The site on this PilT protein domain protein posed a mixed chemical problem: its largely helical surface set phenylalanine, valine and methionine side chains among glutamines and acidic residues. A binder had to cover the nonpolar groups while leaving the polar ones with hydrogen-bond partners. All structures and binding effects described here came from prediction, not measurement.

The target sequence was: MNLVDSSGWIEFFNDGHYASYFLEALRDMDKVIVPTLCYYEVFTYVMRGMSDTEALQVVAFMQQAESVELTDAIAVHAARLSAKHTIRLSPAITLATAQLHHATIWTQDACLKDFPEVKYYPNRED

The starting antibody Fv was: VH: QITLKESGPTLVKPTQTLTLTCTFSGFSLKLAVPLVSWIRQPPGKALEWLASILGKYDKYNNPSLKSRLTVTKDTSKNQVVLTMTNMDPVDTATYYCARTGYYQKGITGMDVWGQGTLVTVSS VL: DIQMTQSPSSLSTSVGDRVTITCRASQGISKYLAWYQQKPGKAPKLLIYAASSLQSGVASRFSGSGSGTDFTFTISSLQPEDVATYFCQQYSKYPLTFGQGTKLEIK

In silico complex, binder last:
């Protein structure tokens, strides 16, 4: 199972420098999970430069994968990870979701780079 | 509100290269969404899929024609471009561009089509 | 490649009649099948996607069913404006492939 976080999705949709690396995970959408928070983060990103029309298409593309809700189990686990590792809400939910689903994380977020089962591709500065 | 329009030559000589452009209005191609496809239809015959593009790393060509086809996206012009080499009279057809849409909890088929452009290949 | 076999190749029937067109895939395609309407000199128009989902703005008299290899398209009560050629199309695997079409006419 693969979890592509919001940073990985955005790199893919921007057709950016590392898009082909995230495409490796996205070629098999049946093995991809998406935390519901990623829909919020990606939609919000697209809306900064484009319209609701583009943002809805992007979210609908992501919905080909299995959506994973923020359950009470994931929320509590994320809170423990946040406290233990001093990480923000979003990467903590990502990490908790991946651990409970035994998923490899694909990300550009440096907060996650040193955790096990993480494929980290640094973002270019901007 | 979303429209696609094919443009390019309507008459091509055998062996020449055809270049067709699909221009989007009402939807931005800046992101690698939606999937854009080229389809042709010879007069009175079935539709034939040629190529699709999502982004520069996610392109698909019909294997029966793949060495002849190149598909690219020009986000600055909001266009998708098809190049087809070594044209032959059997390639005479109406050429369409179309997008595959994604709507809440589903993949639509090709939900928006251009009007099509007839390309005739003759001496 | 997945071949799409569509039948009948042509059909002539009366306004108000029920129309049924079938499409068979040479391999399993799950639900990844679309139905298109094409009028002379016009681009195809999407009617049904995912075998049974009605596209937005399409009349409710159009419907689709099936999964796997055998698919059915139905017009519950034929209207004069439904005279067209109808195509199925699979989008489960590349290359994308279309049926040969069914030409529908009114007697």
């Amino acid at each position: 199972m693969n979890l592509v976080d919001s940073s990985g999705w955005i790199e893919f949709f921007n057709d950016g420098h590392y898009a082909s690396y995230f495409l490796e995970a996205l070629r098999d959408m049946d093995k991809v999970i998406v935390p519901t928070l990623c829909y919020y983060e990606v939609f919000t990103y697209v809306m900064r430069g484009m319209s609701d029309t583009e943002a809805l298409q992007v979210v609908a593309f992501m919905q080909q994968a299995e959506s994973v809700e923020l359950t009470d189990a994931i929320a509590v686990h994320a809170a423990r990870l946040s406290a233990k590792h001093t990480i923000r809400l979003s990467p903590a939910i990502t990490l908790a979701t991946a651990q409970l689903h035994h998923a490899t994380i694909w990300t550009q977020d440096a907060c996650l780079k040193d955790f096990p089962e993480v494929k980290y591709y640094p973002n270019r500065e901007d | 509100q979303i429209t696609l329009k094919e443009s390019g030559p309507t008459l091509v000589k055998p062996t020449q290269t055809l270049t067709l452009t699909c221009t989007f209005s009402g939807f931005s191609l800046k992101l690698a969404v939606p999937l854009v496809s080229w389809i042709r239809q010879p007069p009175g015959k079935a539709l034939e899929w040629l190529a699709s593009i999502l982004g520069k790393y996610d392109k698909y060509n019909n294997p029966s024609l793949k060495s002849r086809l190149t598909v690219t996206k020009d986000t600055s012009k909001n266009q998708v471009v098809l190049t087809m080499t070594n044209m032959d009279p059997v390639d005479t057809a109406t050429y369409y561009c179309a997008r595959t849409g994604y709507y809440q909890k589903g993949i639509t088929g090709m939900d928006v089509w251009g009007q099509g452009t007839l390309v005739t290949v003759s001496s | 490649d997945i071949q799409m076999t569509q039948s009948p190749s042509s059909l002539s029937t009366s306004v108000g009649d029920r129309v049924t067109i079938t499409c068979r895939a040479s391999q399993g395609i799950s639900k990844y099948l679309a139905w298109y309407q094409q009028k002379p000199g016009k681009a195809p128009k999407l009617l049904i996607y995912a075998a049974s989902s009605l596209q937005s703005g399409v009349a409710s008299r159009f419907s689709g069913s099936g999964s796997g290899t055998d698919f059915t398209f139905t017009i519950s009560s034929l209207q004069p404006e439904d005279v067209a050629t109808y195509f199925c199309q699979q989008y489960s695997k590349y290359p994308l492939t279309f049926g040969q079409g069914t030409k529908l006419e009114i007697k």

Numbering ran sequentially along each chain, not by an antibody scheme. The modelled starting interface was formed by the three heavy-chain loops. CDR-H1 lay against target F13, M50, E54 and Q57, CDR-H2 reached target F12, D15 and A19, and CDR-H3 followed the target helix from Q57 to Q64.

Model output for heavy-chain R99->L + Y103->A indicated greatly impaired binding. Both CDR-H3 residues had only grazed the target, R99 at Q57 and Y103 at A60, yet the variant could not be placed reliably. Such marginal contacts did not explain the loss.

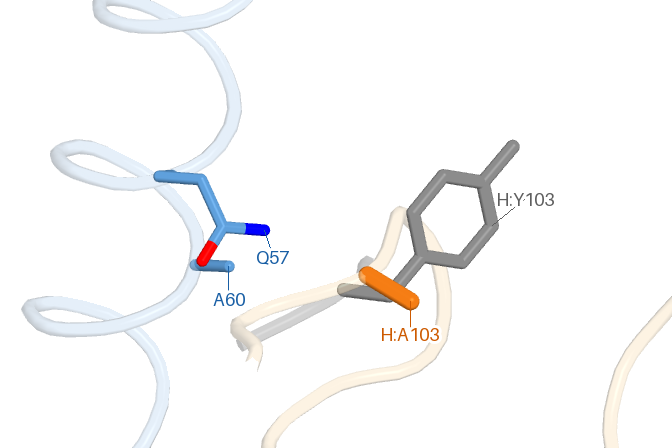
Heavy-chain Y103->A is overlaid on the parent pose near target Q57 and A60, with the old side chain gray, the new one orange and target residues blue. These views use one predicted model apiece and draw its polar contacts as dashes; the text counts only contacts that most of the models share.

The binding outlook for heavy-chain Y57->E + Y102->F was strongly negative. Y57 had rested on target A19 and S20, while Y102 had covered target A60, F61 and Q64 and hydrogen-bonded through its backbone to target Q57. No dependable complex emerged. Replacing a ring with a carboxylate was the larger chemical change, but the lost hydroxyl of Y102 may also have mattered.

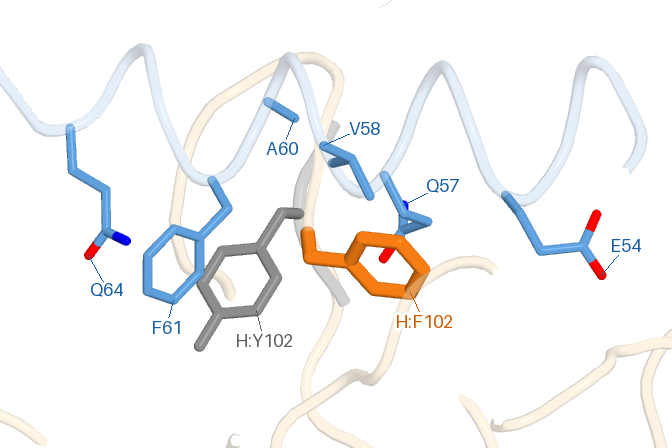
Heavy-chain Y102->F is overlaid on the parent pose near target Q57, A60, F61 and Q64.

Taken as a pair, heavy-chain G101->L + Y102->H appeared to disfavor modelled binding severely. G101 had brushed target Q57, beside the packing of Y102, and the variant's position was uncertain. Leucine may have crowded or strained the loop, while histidine offered target F61 a smaller, more polar ring.

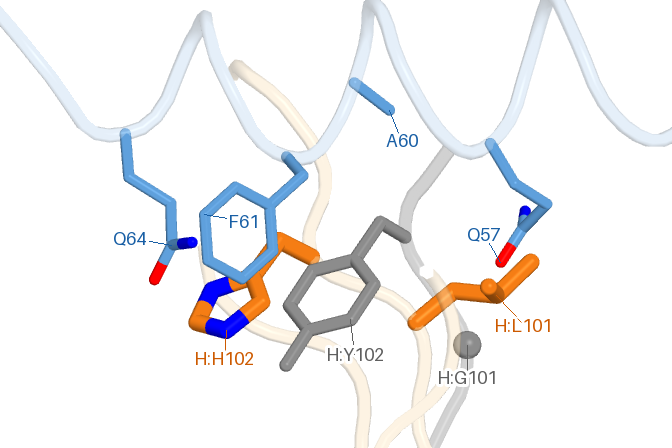
Heavy-chain G101->L + Y102->H is overlaid on the parent pose near target Q57, A60, F61 and Q64.

When heavy-chain L54->W + Y57->H was examined, predicted binding was greatly diminished. L54 had lain against target F12 and F61, and Y57 against target A19 and S20; new contacts could not be assigned. Tryptophan may have been too bulky beside the phenylalanines, or histidine a poor replacement for the broader tyrosine.

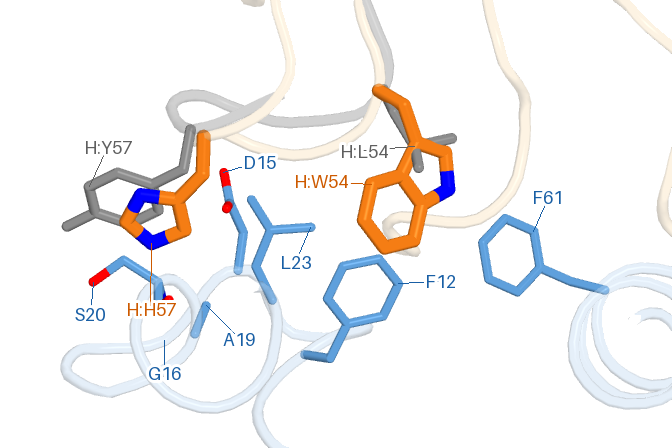
Heavy-chain L54->W + Y57->H is overlaid on the parent pose near target F12, A19, S20 and F61.

The heavy-chain G55->A + K56->F + Y57->I variant was assessed next, and its computed binding was far weaker than that of the parent sequence. K56 had packed against target D15 and hydrogen-bonded with it. Phenylalanine lacks lysine's charge and side-chain donor, and alanine restricts the backbone more than glycine. Either could have disturbed CDR-H2, as could losing the Y57 ring, but no reliable structure separated these possibilities.

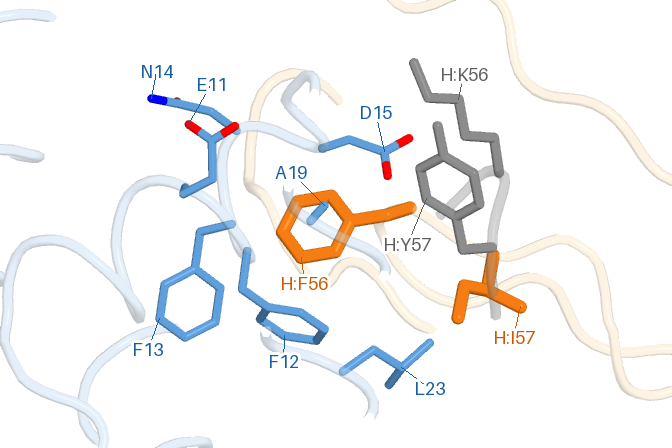
Heavy-chain K56->F + Y57->I is overlaid on the parent pose near target D15, A19 and L23.

Model output for heavy-chain P34->V + Y60->E indicated improved binding. P34 had only skimmed target Q57, whereas V34 packed against it. Neither tyrosine nor glutamate at position 60 held a steady target contact. Valine's branched side chain plausibly fitted the glutamine better, although an indirect contribution from E60 was not excluded. Both substitutions entered the parent sequence.

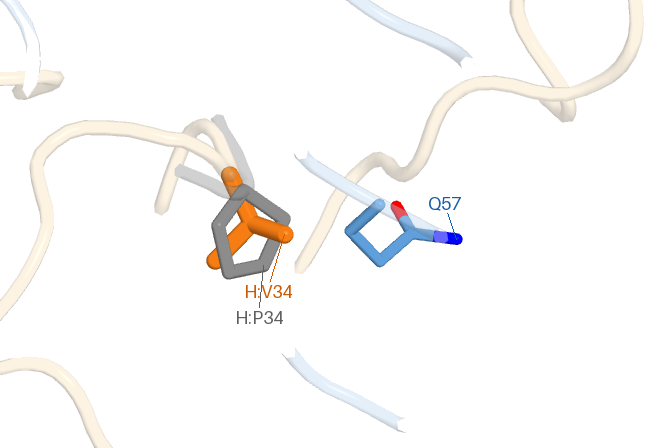
Heavy-chain P34->V is shown beside target Q57.

The binding outlook for heavy-chain I107->G + M110->F, together with light-chain K93->S, was negative. None of these positions steadily engaged the target in the variant or its parent sequence, although I107 had met target Q64 in the starting design. Heavy-chain Y103 even gained packing against target F61, so the contacts left the decline unexplained.

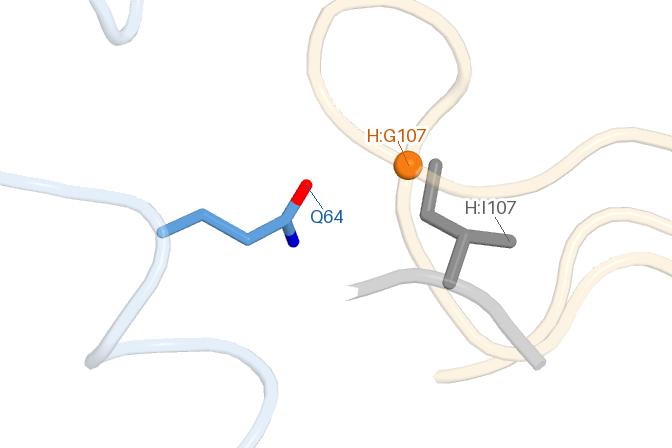
Heavy-chain I107->G is shown near target Q64.

Taken together, heavy-chain R99->H + K105->G appeared to disfavor predicted binding strongly. R99 had lightly touched target Q57, and K105 target Q63, Q64 and A65. The variant found no well-defined placement. This trial, like the earlier one that replaced R99, was consistent with the arginine supporting the shape of CDR-H3, though neither isolated it.

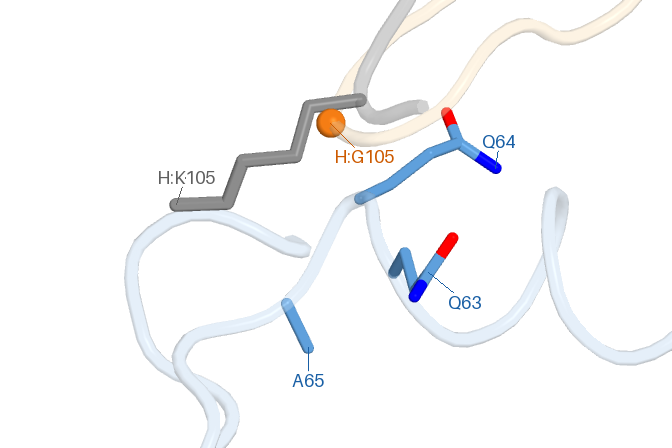
Heavy-chain K105->G is shown near target Q63, Q64 and A65.

When heavy-chain V33->Y + L54->R was examined, computed binding fell sharply. V33 had nestled among target F13, Q57, V58 and F61, with L54 against target F12 and F61. No trustworthy complex was obtained. Tyrosine probably overfilled the space around the valine, and arginine may have brought an unpaired charge to a nonpolar patch.

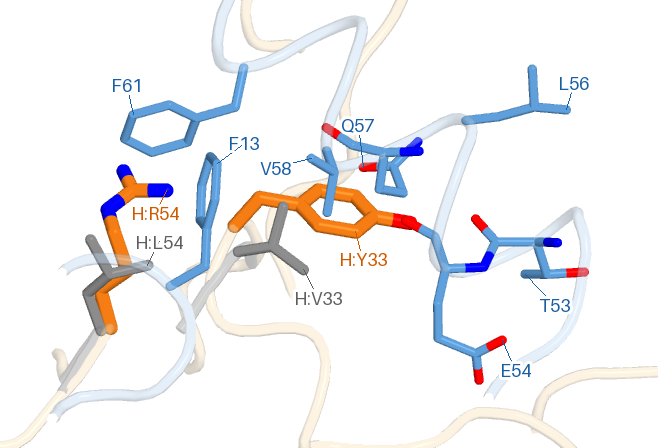
Heavy-chain V33->Y + L54->R is overlaid on the parent pose near target F13, Q57, V58 and F61.

For the heavy-chain L31->F + D58->E variant, expected binding was far weaker than that of the parent sequence. L31 had fitted among target F13, N14, V46 and M50, while D58 had just reached target L23. The new contacts were unresolved. A rigid ring may not have suited the space that held leucine, although the longer acid could also have contributed.

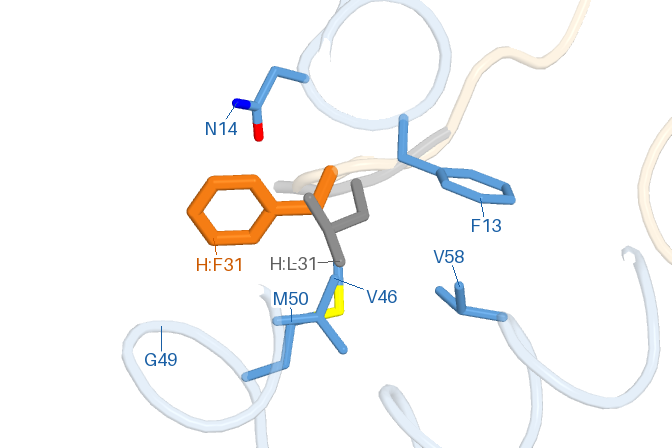
Heavy-chain L31->F is shown among target F13, N14, V46 and M50.

Model output for heavy-chain F27->L + L31->M indicated severely impaired binding. F27 had lain across target T53, E54 and Q57, and L31 in its largely nonpolar niche. Both replacements were hydrophobic, yet the variant lacked a convincing binding mode, suggesting that side-chain shape mattered at one or both positions.

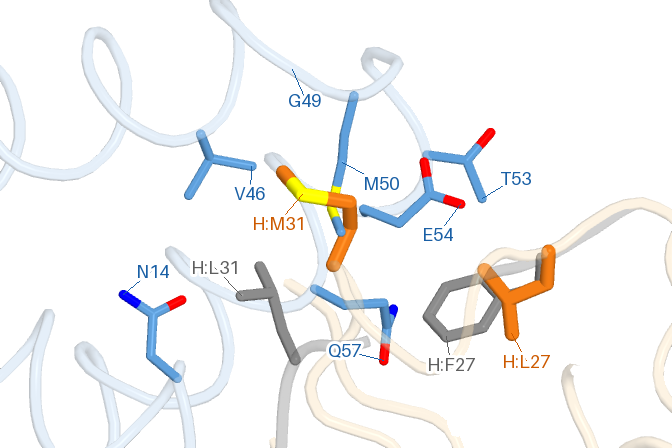
Heavy-chain F27->L + L31->M is overlaid on the parent pose near target V46, M50, T53, E54 and Q57.

The binding outlook for heavy-chain F27->K + V33->H was strongly negative. The substitutions removed the ring lying along the target helix and put a larger, polar group where valine had met target F13, V58 and F61. Any attraction between lysine and target E54 apparently failed to compensate, and the modelled complex was unreliable.

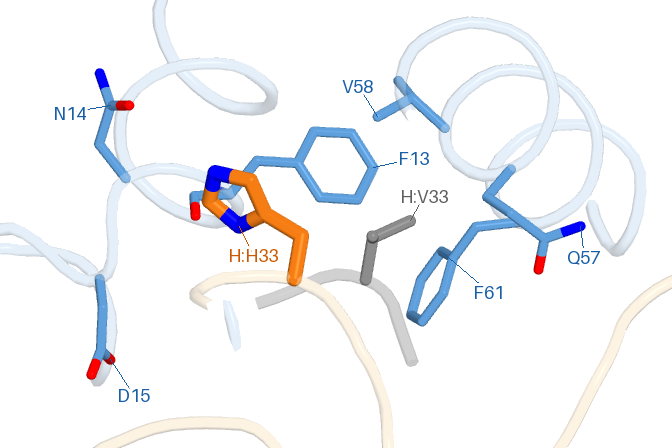
Heavy-chain V33->H is overlaid on the parent pose near target F13, Q57, V58 and F61.

Taken as a pair, heavy-chain Y103->T + Q104->D appeared to favor predicted binding. Before and after, position 103 only grazed target A60 and position 104 target Q63, while heavy-chain L54 lost its packing against target F61. These contacts did not account for the gain. Both substitutions were carried forward.

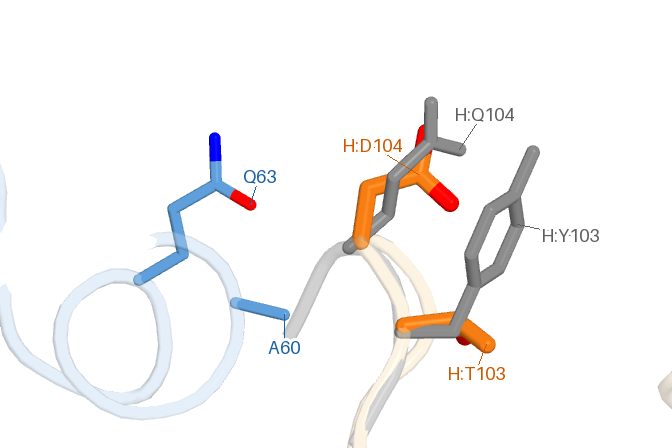
Heavy-chain Y103->T + Q104->D is shown near target A60 and Q63.

When heavy-chain L35->I + D104->Q + M110->L was examined, modelled binding was greatly diminished. L35 and M110 had made no lasting target contact, and D104 had merely brushed target Q63. The variant could not be positioned with confidence, perhaps because packing within the antibody had changed.

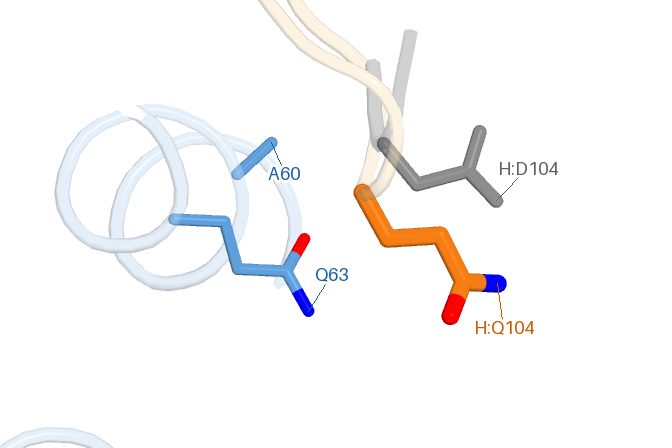
Heavy-chain D104->Q is overlaid on the parent pose near target A60 and Q63.

For the heavy-chain L35->I + D104->Q + I107->Q variant, computed binding was stronger than that of the parent sequence. Position 35 still made no steady contact, and positions 104 and 107 remained in slight touch with target Q63 and Q64, respectively, so the interface offered no explanation. The preceding trial had shared two of these substitutions, implying that M110->L was harmful, I107->Q helpful, or both. This variant became the parent sequence.

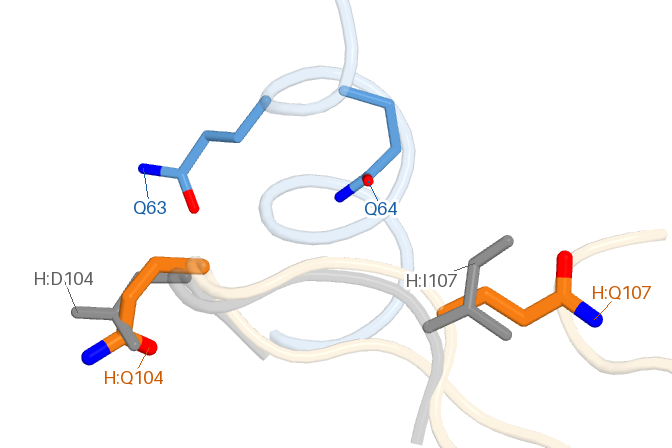
Heavy-chain D104->Q + I107->Q is shown near target Q63 and Q64.

Model output for heavy-chain D58->E + G106->R indicated greatly impaired binding. D58 had made only glancing contact with target L23, and G106 with target Q64; the variant gave no credible complex. Arginine may have distorted a turn that needed glycine, but D58->E had also appeared in an earlier large loss and remained suspect.

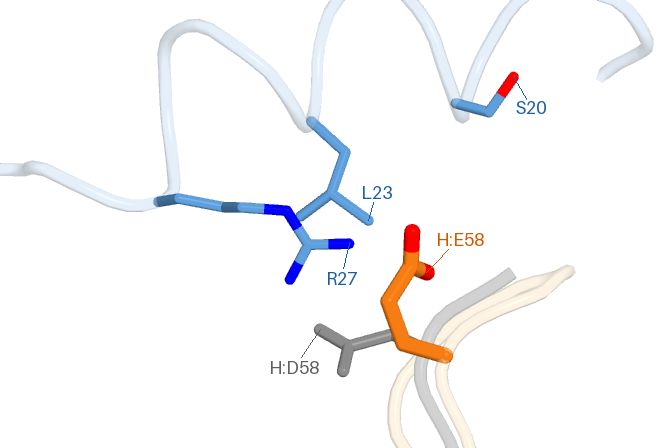
Heavy-chain D58->E is overlaid on the parent pose near target S20, L23 and R27.

The best design overall carried heavy-chain P34->V + L35->I + Y60->E + Y103->T + I107->Q, with position 104 restored to glutamine. It was predicted to bind far better than the starting design, and its interface was modelled with confidence.

Its sequence was: VH: QITLKESGPTLVKPTQTLTLTCTFSGFSLKLAVVIVSWIRQPPGKALEWLASILGKYDKENNPSLKSRLTVTKDTSKNQVVLTMTNMDPVDTATYYCARTGYTQKGQTGMDVWGQGTLVTVSS VL: DIQMTQSPSSLSTSVGDRVTITCRASQGISKYLAWYQQKPGKAPKLLIYAASSLQSGVASRFSGSGSGTDFTFTISSLQPEDVATYFCQQYSKYPLTFGQGTKLEIK

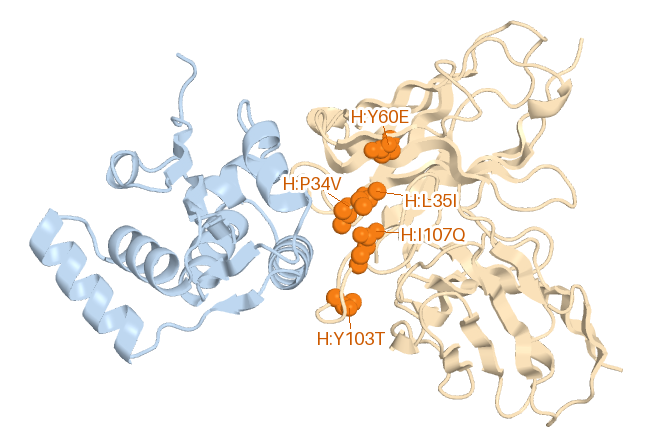
The whole final complex is shown with the target pale blue, the binder pale orange and side chains that differ from the start as orange spheres.

The predictions favored a closely fitted nonpolar CDR-H1: aromatic heavy-chain F27 along target T53, E54 and Q57, branched L31 against target F13, V46 and M50, compact V33 against target F13, V58 and F61, and V34 on target Q57. Around it, they favored keeping heavy-chain K56 as a hydrogen-bond partner for target D15, the Y57 ring on target A19 and S20, and the Y102 ring over target A60, F61 and Q64. Backbone hydrogen bonds joined heavy-chain S28, A32, Y102 and T103 to target E54, F13, Q57 and Q64, respectively.

Predicted gains came from lightly engaged or noncontacting positions, with neutral polar side chains accepted at heavy-chain 103 and 107. The predictions disfavored combinations that enlarged, reshaped or charged the main packing residues, replaced loop glycines, or altered heavy-chain D58, R99 or M110. Because every trial combined substitutions, these preferences for individual positions remained inferences.